# Swapping side chains in a minibinder against adenine phosphoribosyltransferase

The target is adenine phosphoribosyltransferase from Pentapetalae.

Target sequence: MFAEENGLFGDPRIKAISDAIRVVPHFPKPGIMFQDITTLLLDPKAFRYTIDIFVDRYRDKNISLVAGVEARGFIFGPPIALAIGAKFVPLRKPRKLPGEVISEAYVLEYGTDCLEMHVGAVQPGESVLIVDDLVATGGTLSAAIRLLERAGAEVVECACVIGLPLVKGNWKLNGVPLYVLVEPRLDDLERTL

Starting binder: GMSRKELEKYLKELKADKKEAQYQYKRYYDSDDDDAWVMVRAYEQMINLIQLRINRVKERLAQ

Folding the sequences together gives this model.
Amino acid sequence: MFAEENGLFGDPRIKAISDAIRVVPHFPKPGIMFQDITTLLLDPKAFRYTIDIFVDRYRDKNISLVAGVEARGFIFGPPIALAIGAKFVPLRKPRKLPGEVISEAYVLEYGTDCLEMHVGAVQPGESVLIVDDLVATGGTLSAAIRLLERAGAEVVECACVIGLPLVKGNWKLNGVPLYVLVEPRLDDLERTL
Amino acid sequence: GMSRKELEKYLKELKADKKEAQYQYKRYYDSDDDDAWVMVRAYEQMINLIQLRINRVKERLAQ
């Protein structure tokens, strides 16, 4: 459980958030217990708790920009940005943004993740929070970090609602801390045979 | 548990499953389908879980 490490040990809001995330059994394949964020969005109380926790953490960290990773970072990012007085910048898959973009690819053993943002969205020296719904390998978030750093940003942290058990367990991506509200146990992510 | 021979067979199966999941991940990642992002997340989770299983089998084989 992330609660003790993220300063939320025993916080009833974490249980409410975790309980609101529906498991879709055997999706996409038999044995996989997929963590579906959409049911959290259908629970207004749990959704509010999620936003409140992030806002409470970030309001005093001098963040001027919240970057949301497509597509579910677009759900959590704007409420946070609005509440802390920061601008919001979408990070999207290639060929989704109109106009001039900056792109960054992250090479994985099985392919490439790639993200783009508008040229000029970030001013050099801005302090940035990166937001997504879920982190697994960290490849997408690593690409987001590099993209924003290339634009001159100071990336303060990456924030996610769900963190899958880390393959190479650590809580930092390229020196940037990772803040996660809920970490399902491995036994909760798959059905034992 | 599993014998060393059974673990080696399981490792081979896990690697094949991982390769197939990686193929599906890339296919959906490159898709313009509105629902592709759900499938990207699902296969991302699947790849992660398979790799954790691979790591555990490798640790047992090293003992």

All structures and binding effects described here are computed, not measured.

## Step 1: Q22Y and I47L

Q: Binder residues Q22 and I47 both rest against target Y110. What happens with Q22Y and I47L?

A: The design ranks about level with the start, which stays. Y22 reaches target L108 as well as Y110, while L47 loses contact, so gain and loss may cancel.

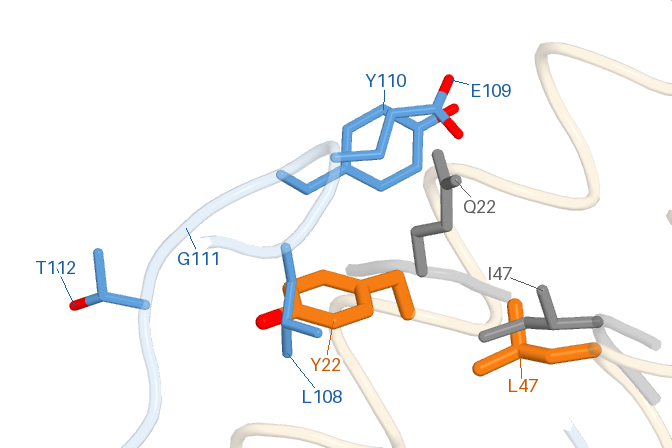
Q22Y and I47L near target L108 and Y110, with old side chains gray, new ones orange and target residues blue. Dashes in these pictures mark polar contacts in a single prediction; some don't hold up in repeat predictions, and the text doesn't count them.

## Step 2: R41A and L49I

Q: Binder R41 touches target F34 and forms salt bridges with D132 and D133; binder L49 touches target I32. How do R41A and L49I fare?

A: The pair ranks better and is kept. A41 retains target F34, I49 adds target L164, and the binder shifts. Removing the long arginine may allow a fit worth more than its salt bridges, though neither swap is tested alone.

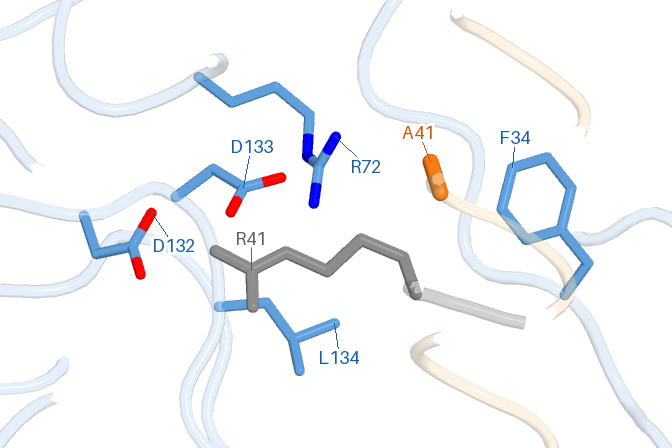
R41A beside target F34, D132 and D133.

## Step 3: Q45Y and I49L

Q: Binder Q45 lies against target F34 and L134 and hydrogen-bonds to the Q35 backbone; binder I49 meets target I32 and L164. What do Q45Y and I49L do?

A: The ranking hardly moves, so neither is kept. Y45 bonds to target D187 and the M33 backbone, but L49 only grazes the target, perhaps offsetting that.

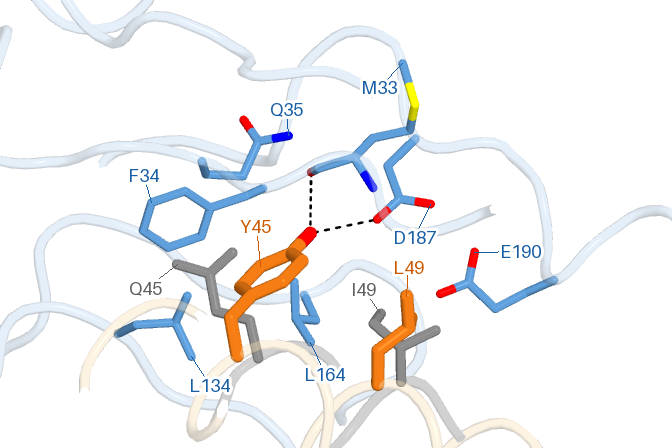
Q45Y and I49L near target M33, F34 and D187.

## Step 4: N48S and L52F

Q: Binder N48 touches target A136, and binder L52 touches target T137, L166 and V167. What comes of N48S and L52F?

A: This is expected to be a much stronger binder and becomes the best design so far. The small S48 hydrogen-bonds to the target's A136 backbone, and the F52 ring covers target P165 and L166. Binder M2 and L7 also reach target L193. Both swaps plausibly improve the fit.

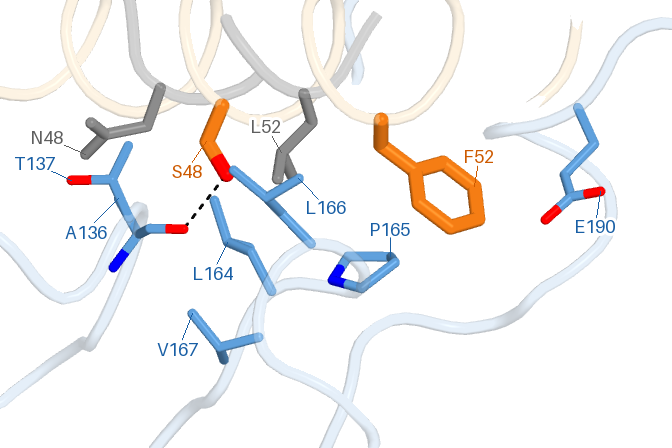
N48S and L52F by target A136, P165 and L166.

## Step 5: Y25R and A41H

Q: Binder Y25 touches target Y110 and hydrogen-bonds to D113, while binder A41 meets target F34. Where do Y25R and A41H rank?

A: They score below the best design so far and are dropped. R25 pairs with target D113 and H41 bonds to target R72, but packing lost on target F27, Y110 and A136 may outweigh this.

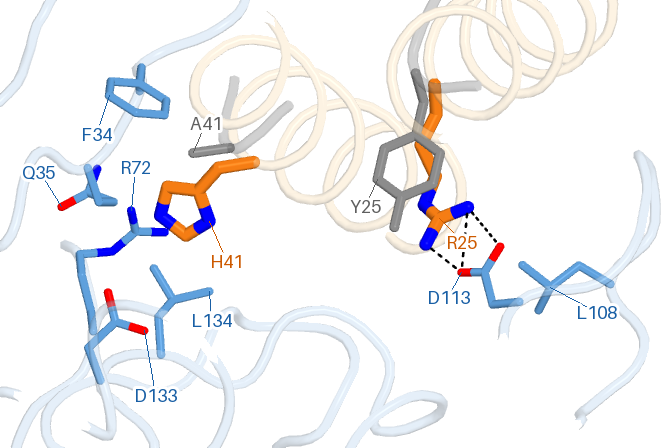
Y25R and A41H with target F34, R72 and D113.

## Step 6: K26Q and A41H

Q: Binder K26 hydrogen-bonds to the target's T112 backbone, and binder A41 sits on target F34. What about K26Q with A41H?

A: The design ranks far worse and is discarded. Q26 adds a bond to the target's T112 side chain, and H41 trades target F34 for R72. Hydrogen bonds lost at target K93 and R191 may contribute to the drop.

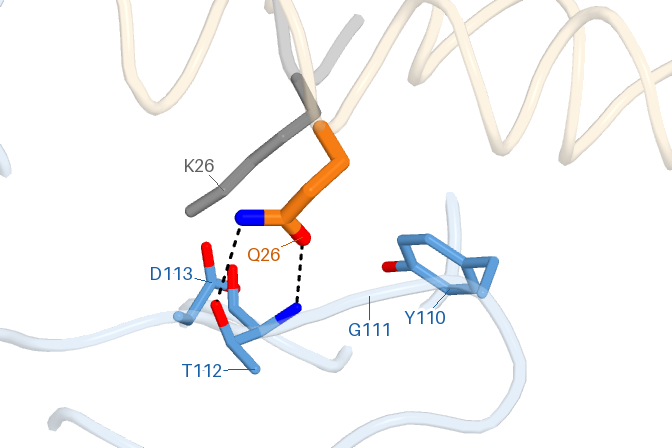
K26Q next to target T112 and D113.

## Step 7: M46E and F52I

Q: Binder M46 lies across target P28, K29 and I32, and binder F52 across target P165 and L166. What follows from M46E and F52I?

A: They are predicted to destabilize the complex greatly and are rejected. E46 gains a salt bridge to target K29 and I52 adds target L186, but the binder's N-terminal region loses target R191 and L193. A charge on a largely nonpolar patch and the missing ring could both be costly.

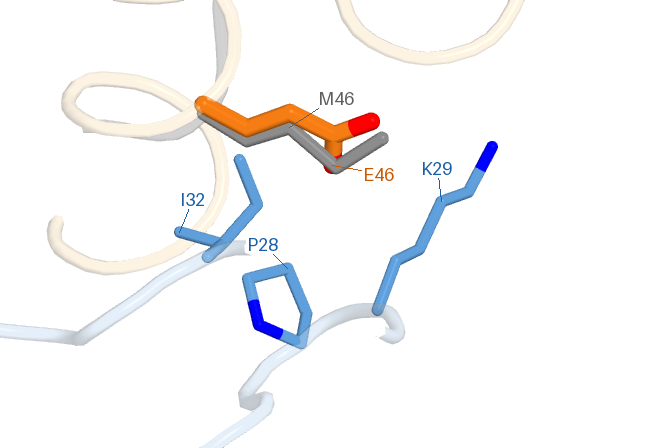
M46E among target P28, K29 and I32.

## Step 8: A42E and Y43F

Q: Binder A42 nestles among target F27, P28 and F34, and binder Y43 touches that same proline. How do A42E and Y43F perform?

A: They rank far worse and are dropped. The binder cannot be placed reliably, so its new contacts are unknown. Glutamate is probably too large and polar for this nook.

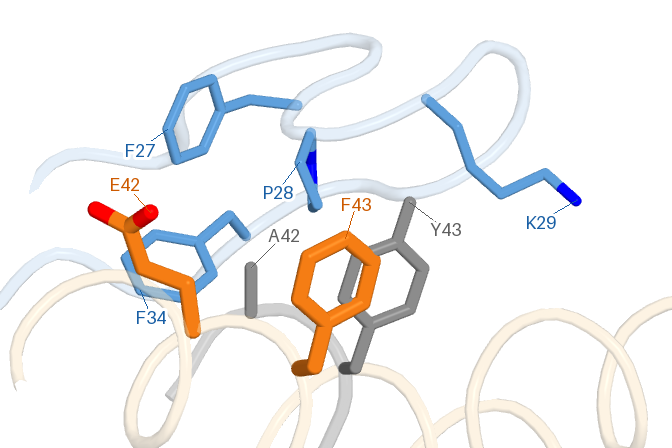
A42E and Y43F near target F27, P28 and F34.

## Step 9: Q22E and A42Q

Q: Binder Q22 bonds to target E109 and touches Y110; binder A42 faces target F27, P28 and F34. What do Q22E and A42Q bring?

A: A much weaker binder is expected, and neither swap stays. The binding arrangement is again uncertain. Even uncharged Q42 may crowd the nook, and E22 may repel target E109.

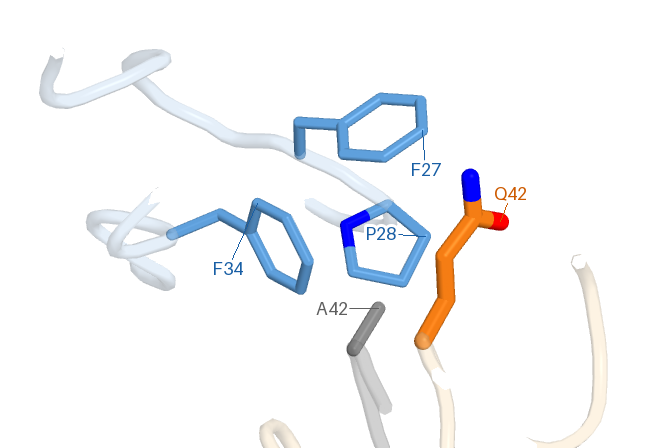
A42Q with target F27, P28 and F34.

## Step 10: Q22E, K26V, A42Y and F52N

Q: Binder Q22 and K26 contact the target loop around Y110, binder A42 the nook, and binder F52 target P165 and L166. How does Q22E, K26V, A42Y and F52N together compare?

A: The set scores far below the best design so far and is discarded. No dependable model of the complex emerges. A bulky Y42 is one suspect, a polar N52 on a nonpolar surface another.

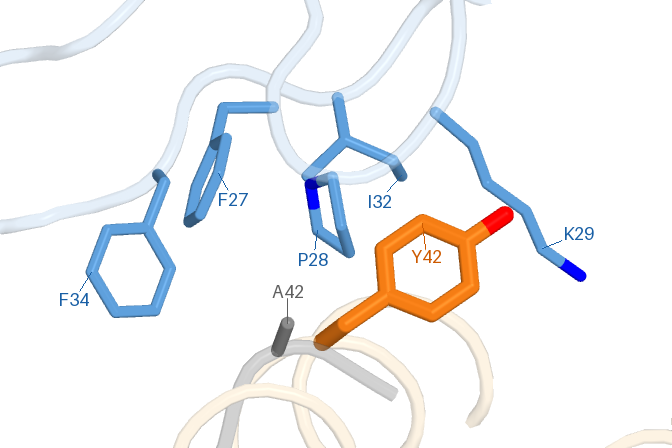
A42Y beside target F27, P28 and F34.

## Step 11: V38F, M39A, N55Q and R56M

Q: Binder V38 touches target F27, which binder M39 grazes, and binder N55 brushes target L166. Binder R56 holds target E190, R191 and L193. What results from V38F, M39A, N55Q and R56M?

A: The set ranks far worse and is dropped. F38 moves to target T38, A39 loses contact, and Q55 stays peripheral. M56 still packs but cannot form the salt bridge to target E190 or the backbone bond to R191, a likely cost.

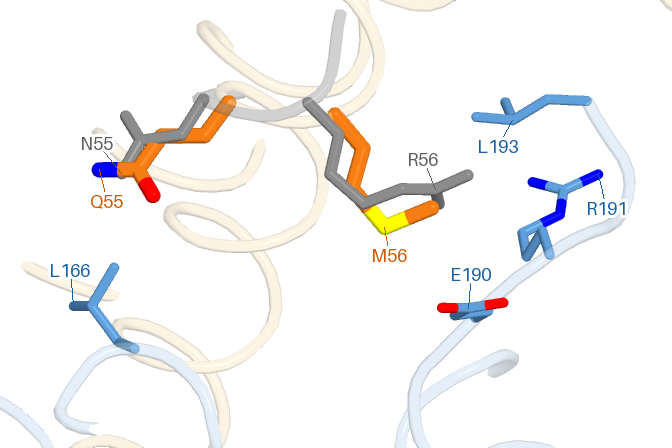
N55Q and R56M near target L166, E190 and L193.

## Step 12: Q22M, Y25R, W37D and A41H

Q: Binder Q22 and Y25 together contact target E109, Y110 and D113. Binder W37 skims target R72, and binder A41 meets target F34. What happens with Q22M, Y25R, W37D and A41H?

A: They are predicted to stabilize the complex, and all carry forward. M22 lies on target E109 and Y110, and H41 bonds to target R72. R25 and D37 form salt bridges with target D113 and K93, respectively. Since Y25R and A41H alone rank worse in step 5, Q22M, W37D or both appear to make the difference.

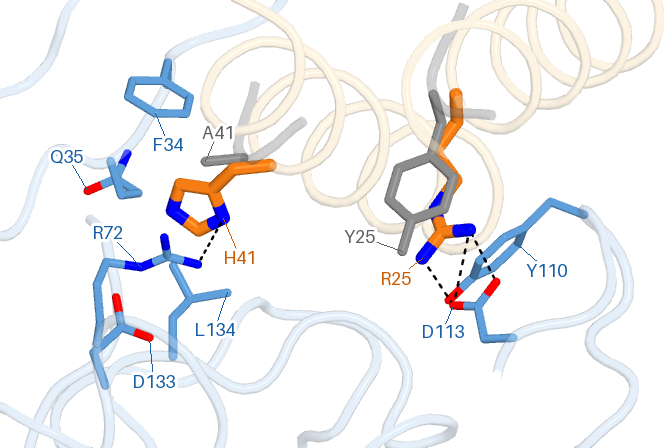
Y25R and A41H with target R72, Y110 and D113.

## Step 13: K26Q, R27K, D33G and I50L

Q: Binder K26 bonds to the target's T112 backbone, while binder R27, D33 and I50 make no lasting contact. What is the effect of K26Q, R27K, D33G and I50L?

A: The design scores about the same and is not adopted. Q26 preserves the backbone bond, L50 brushes target I32, and the others stay clear, which probably explains the tie.

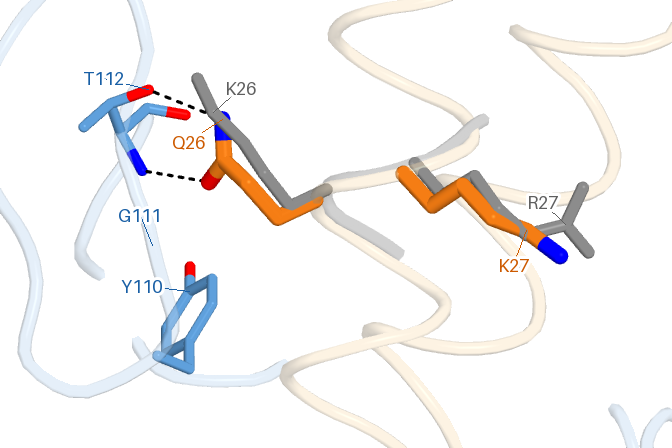
K26Q and R27K near target Y110 and T112.

## Step 14: A42V and R56L

Q: Binder A42 touches target F27, P28 and F34, and binder R56 bonds to target E190 and R191. How do A42V and R56L fare?

A: A weaker binder is expected, so both are dropped. V42 keeps its neighbours, and L56 touches target E190 and L193 without polar bonds. Those missing bonds or valine's extra bulk could be responsible.

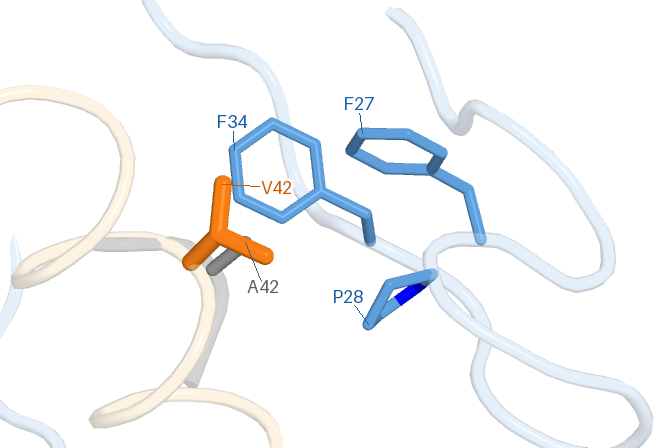
A42V among target F27, P28 and F34.

## Step 15: K18F and R56D

Q: Binder K18 and R56 form salt bridges with target E109 and E190, respectively. What do K18F and R56D change?

A: The pair ranks worse and is left out. F18 only grazes target E109, and D56 disengages. Losing both charge pairs is the likely reason.

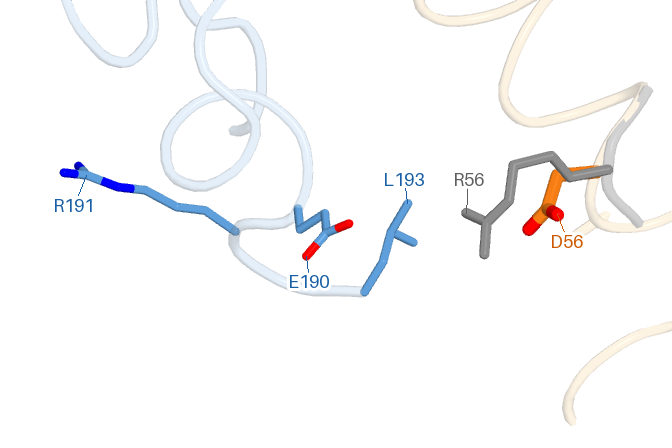
R56D near target E190, R191 and L193.

## Step 16: Y29S and R53M

Q: Binder Y29 touches target K93 and D113 and bonds to the C114 backbone. Binder R53 pairs with target E190 and bonds to the G31 backbone. Where do Y29S and R53M land?

A: They score far below the best design so far and are rejected. S29 makes no lasting contact, and M53 settles on target L189 and L193. That packing seems a poor substitute for the polar anchors.

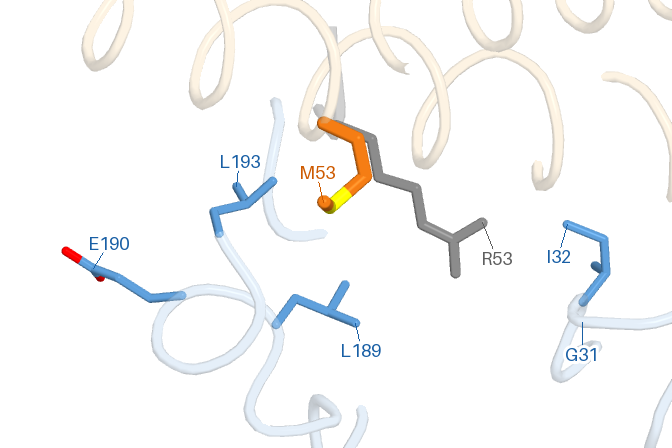
R53M with target G31, L189 and E190.

## Step 17: Q45E, I49V, F52Y and R53Q

Q: Binder Q45 bonds to the target's Q35 backbone, binder I49 and F52 touch target P165, and binder R53 pairs with target E190. What comes of Q45E, I49V, F52Y and R53Q?

A: The swaps are predicted to destabilize the complex sharply, and none stays. Y52 keeps the ring's contacts, but E45 loses the backbone bond, and the shorter V49 and Q53 scarcely reach the target. These losses probably add up.

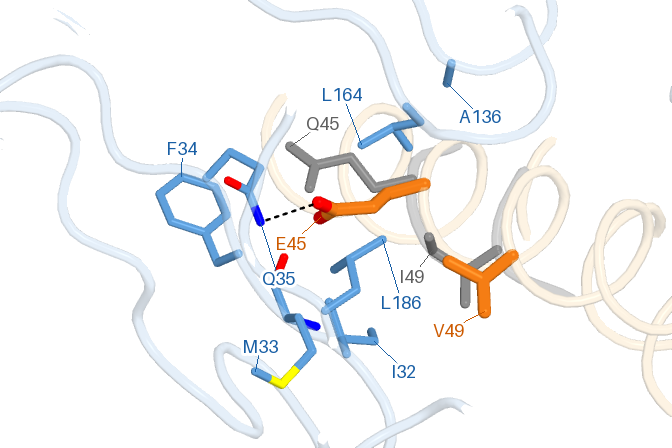
Q45E and I49V near target F34, Q35 and L164.

## Step 18: V38L and E44R

Q: Binder V38 now lacks a stable contact, and binder E44 sits near target D113, also negative. What do V38L and E44R do?

A: The design is expected to be a stronger binder, and both swaps are kept. The longer L38 reaches target F27, and R44 forms a salt bridge with target D113. Added packing and attraction in place of repulsion may both help.

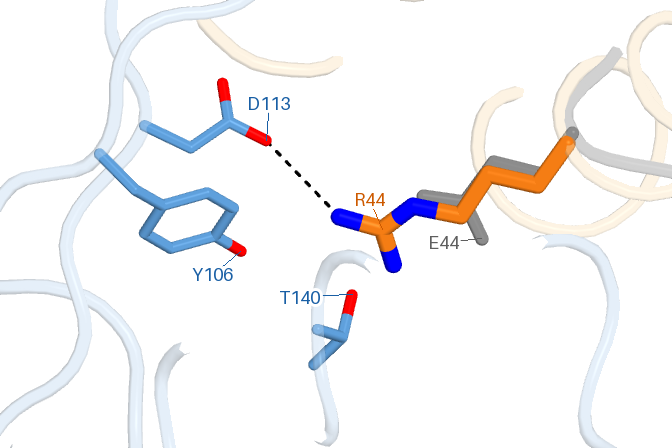
E44R beside target Y106, D113 and T140.

## What this target wants from a binder

The overall best design comes from step 18 and ranks far better than the start. It carries Q22M, Y25R, W37D, V38L, R41H, E44R, N48S, L49I and L52F.

Its sequence: GMSRKELEKYLKELKADKKEAMYQRKRYYDSDDDDADLMVHAYRQMISIIQFRINRVKERLAQ

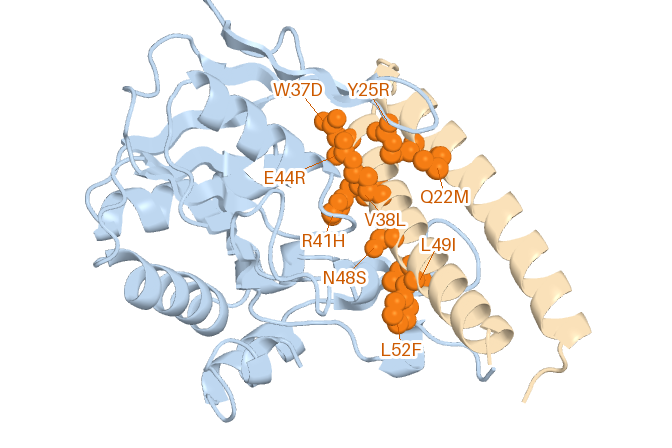
The whole final complex, with the target pale blue, the binder pale orange and changed side chains as orange spheres.

The predictions favor a closely fitted second helix on the binder. A tiny A42, flanked by nonpolar L38 and M46, meets the target patch of F27, P28, I32 and F34. Binder I49 and an aromatic F52 cover target L164 to L166, while neutral, polar Q45 and S48 on the binder bond to the target's backbone.

Around that core, they favor complementary charge: binder R25, K26 and R44 toward target D113, and binder R53 and R56 near target E190. On the binder's first helix, M22 supplies packing against target Y110, and Y29 a ring that bonds to the target's C114 backbone.

They disfavor enlarging binder A42, putting acids at binder positions 45 or 46, removing the rings at 29 or 52, and replacing the arginines at 53 or 56. Because the swaps come in groups, each of these preferences is an inference.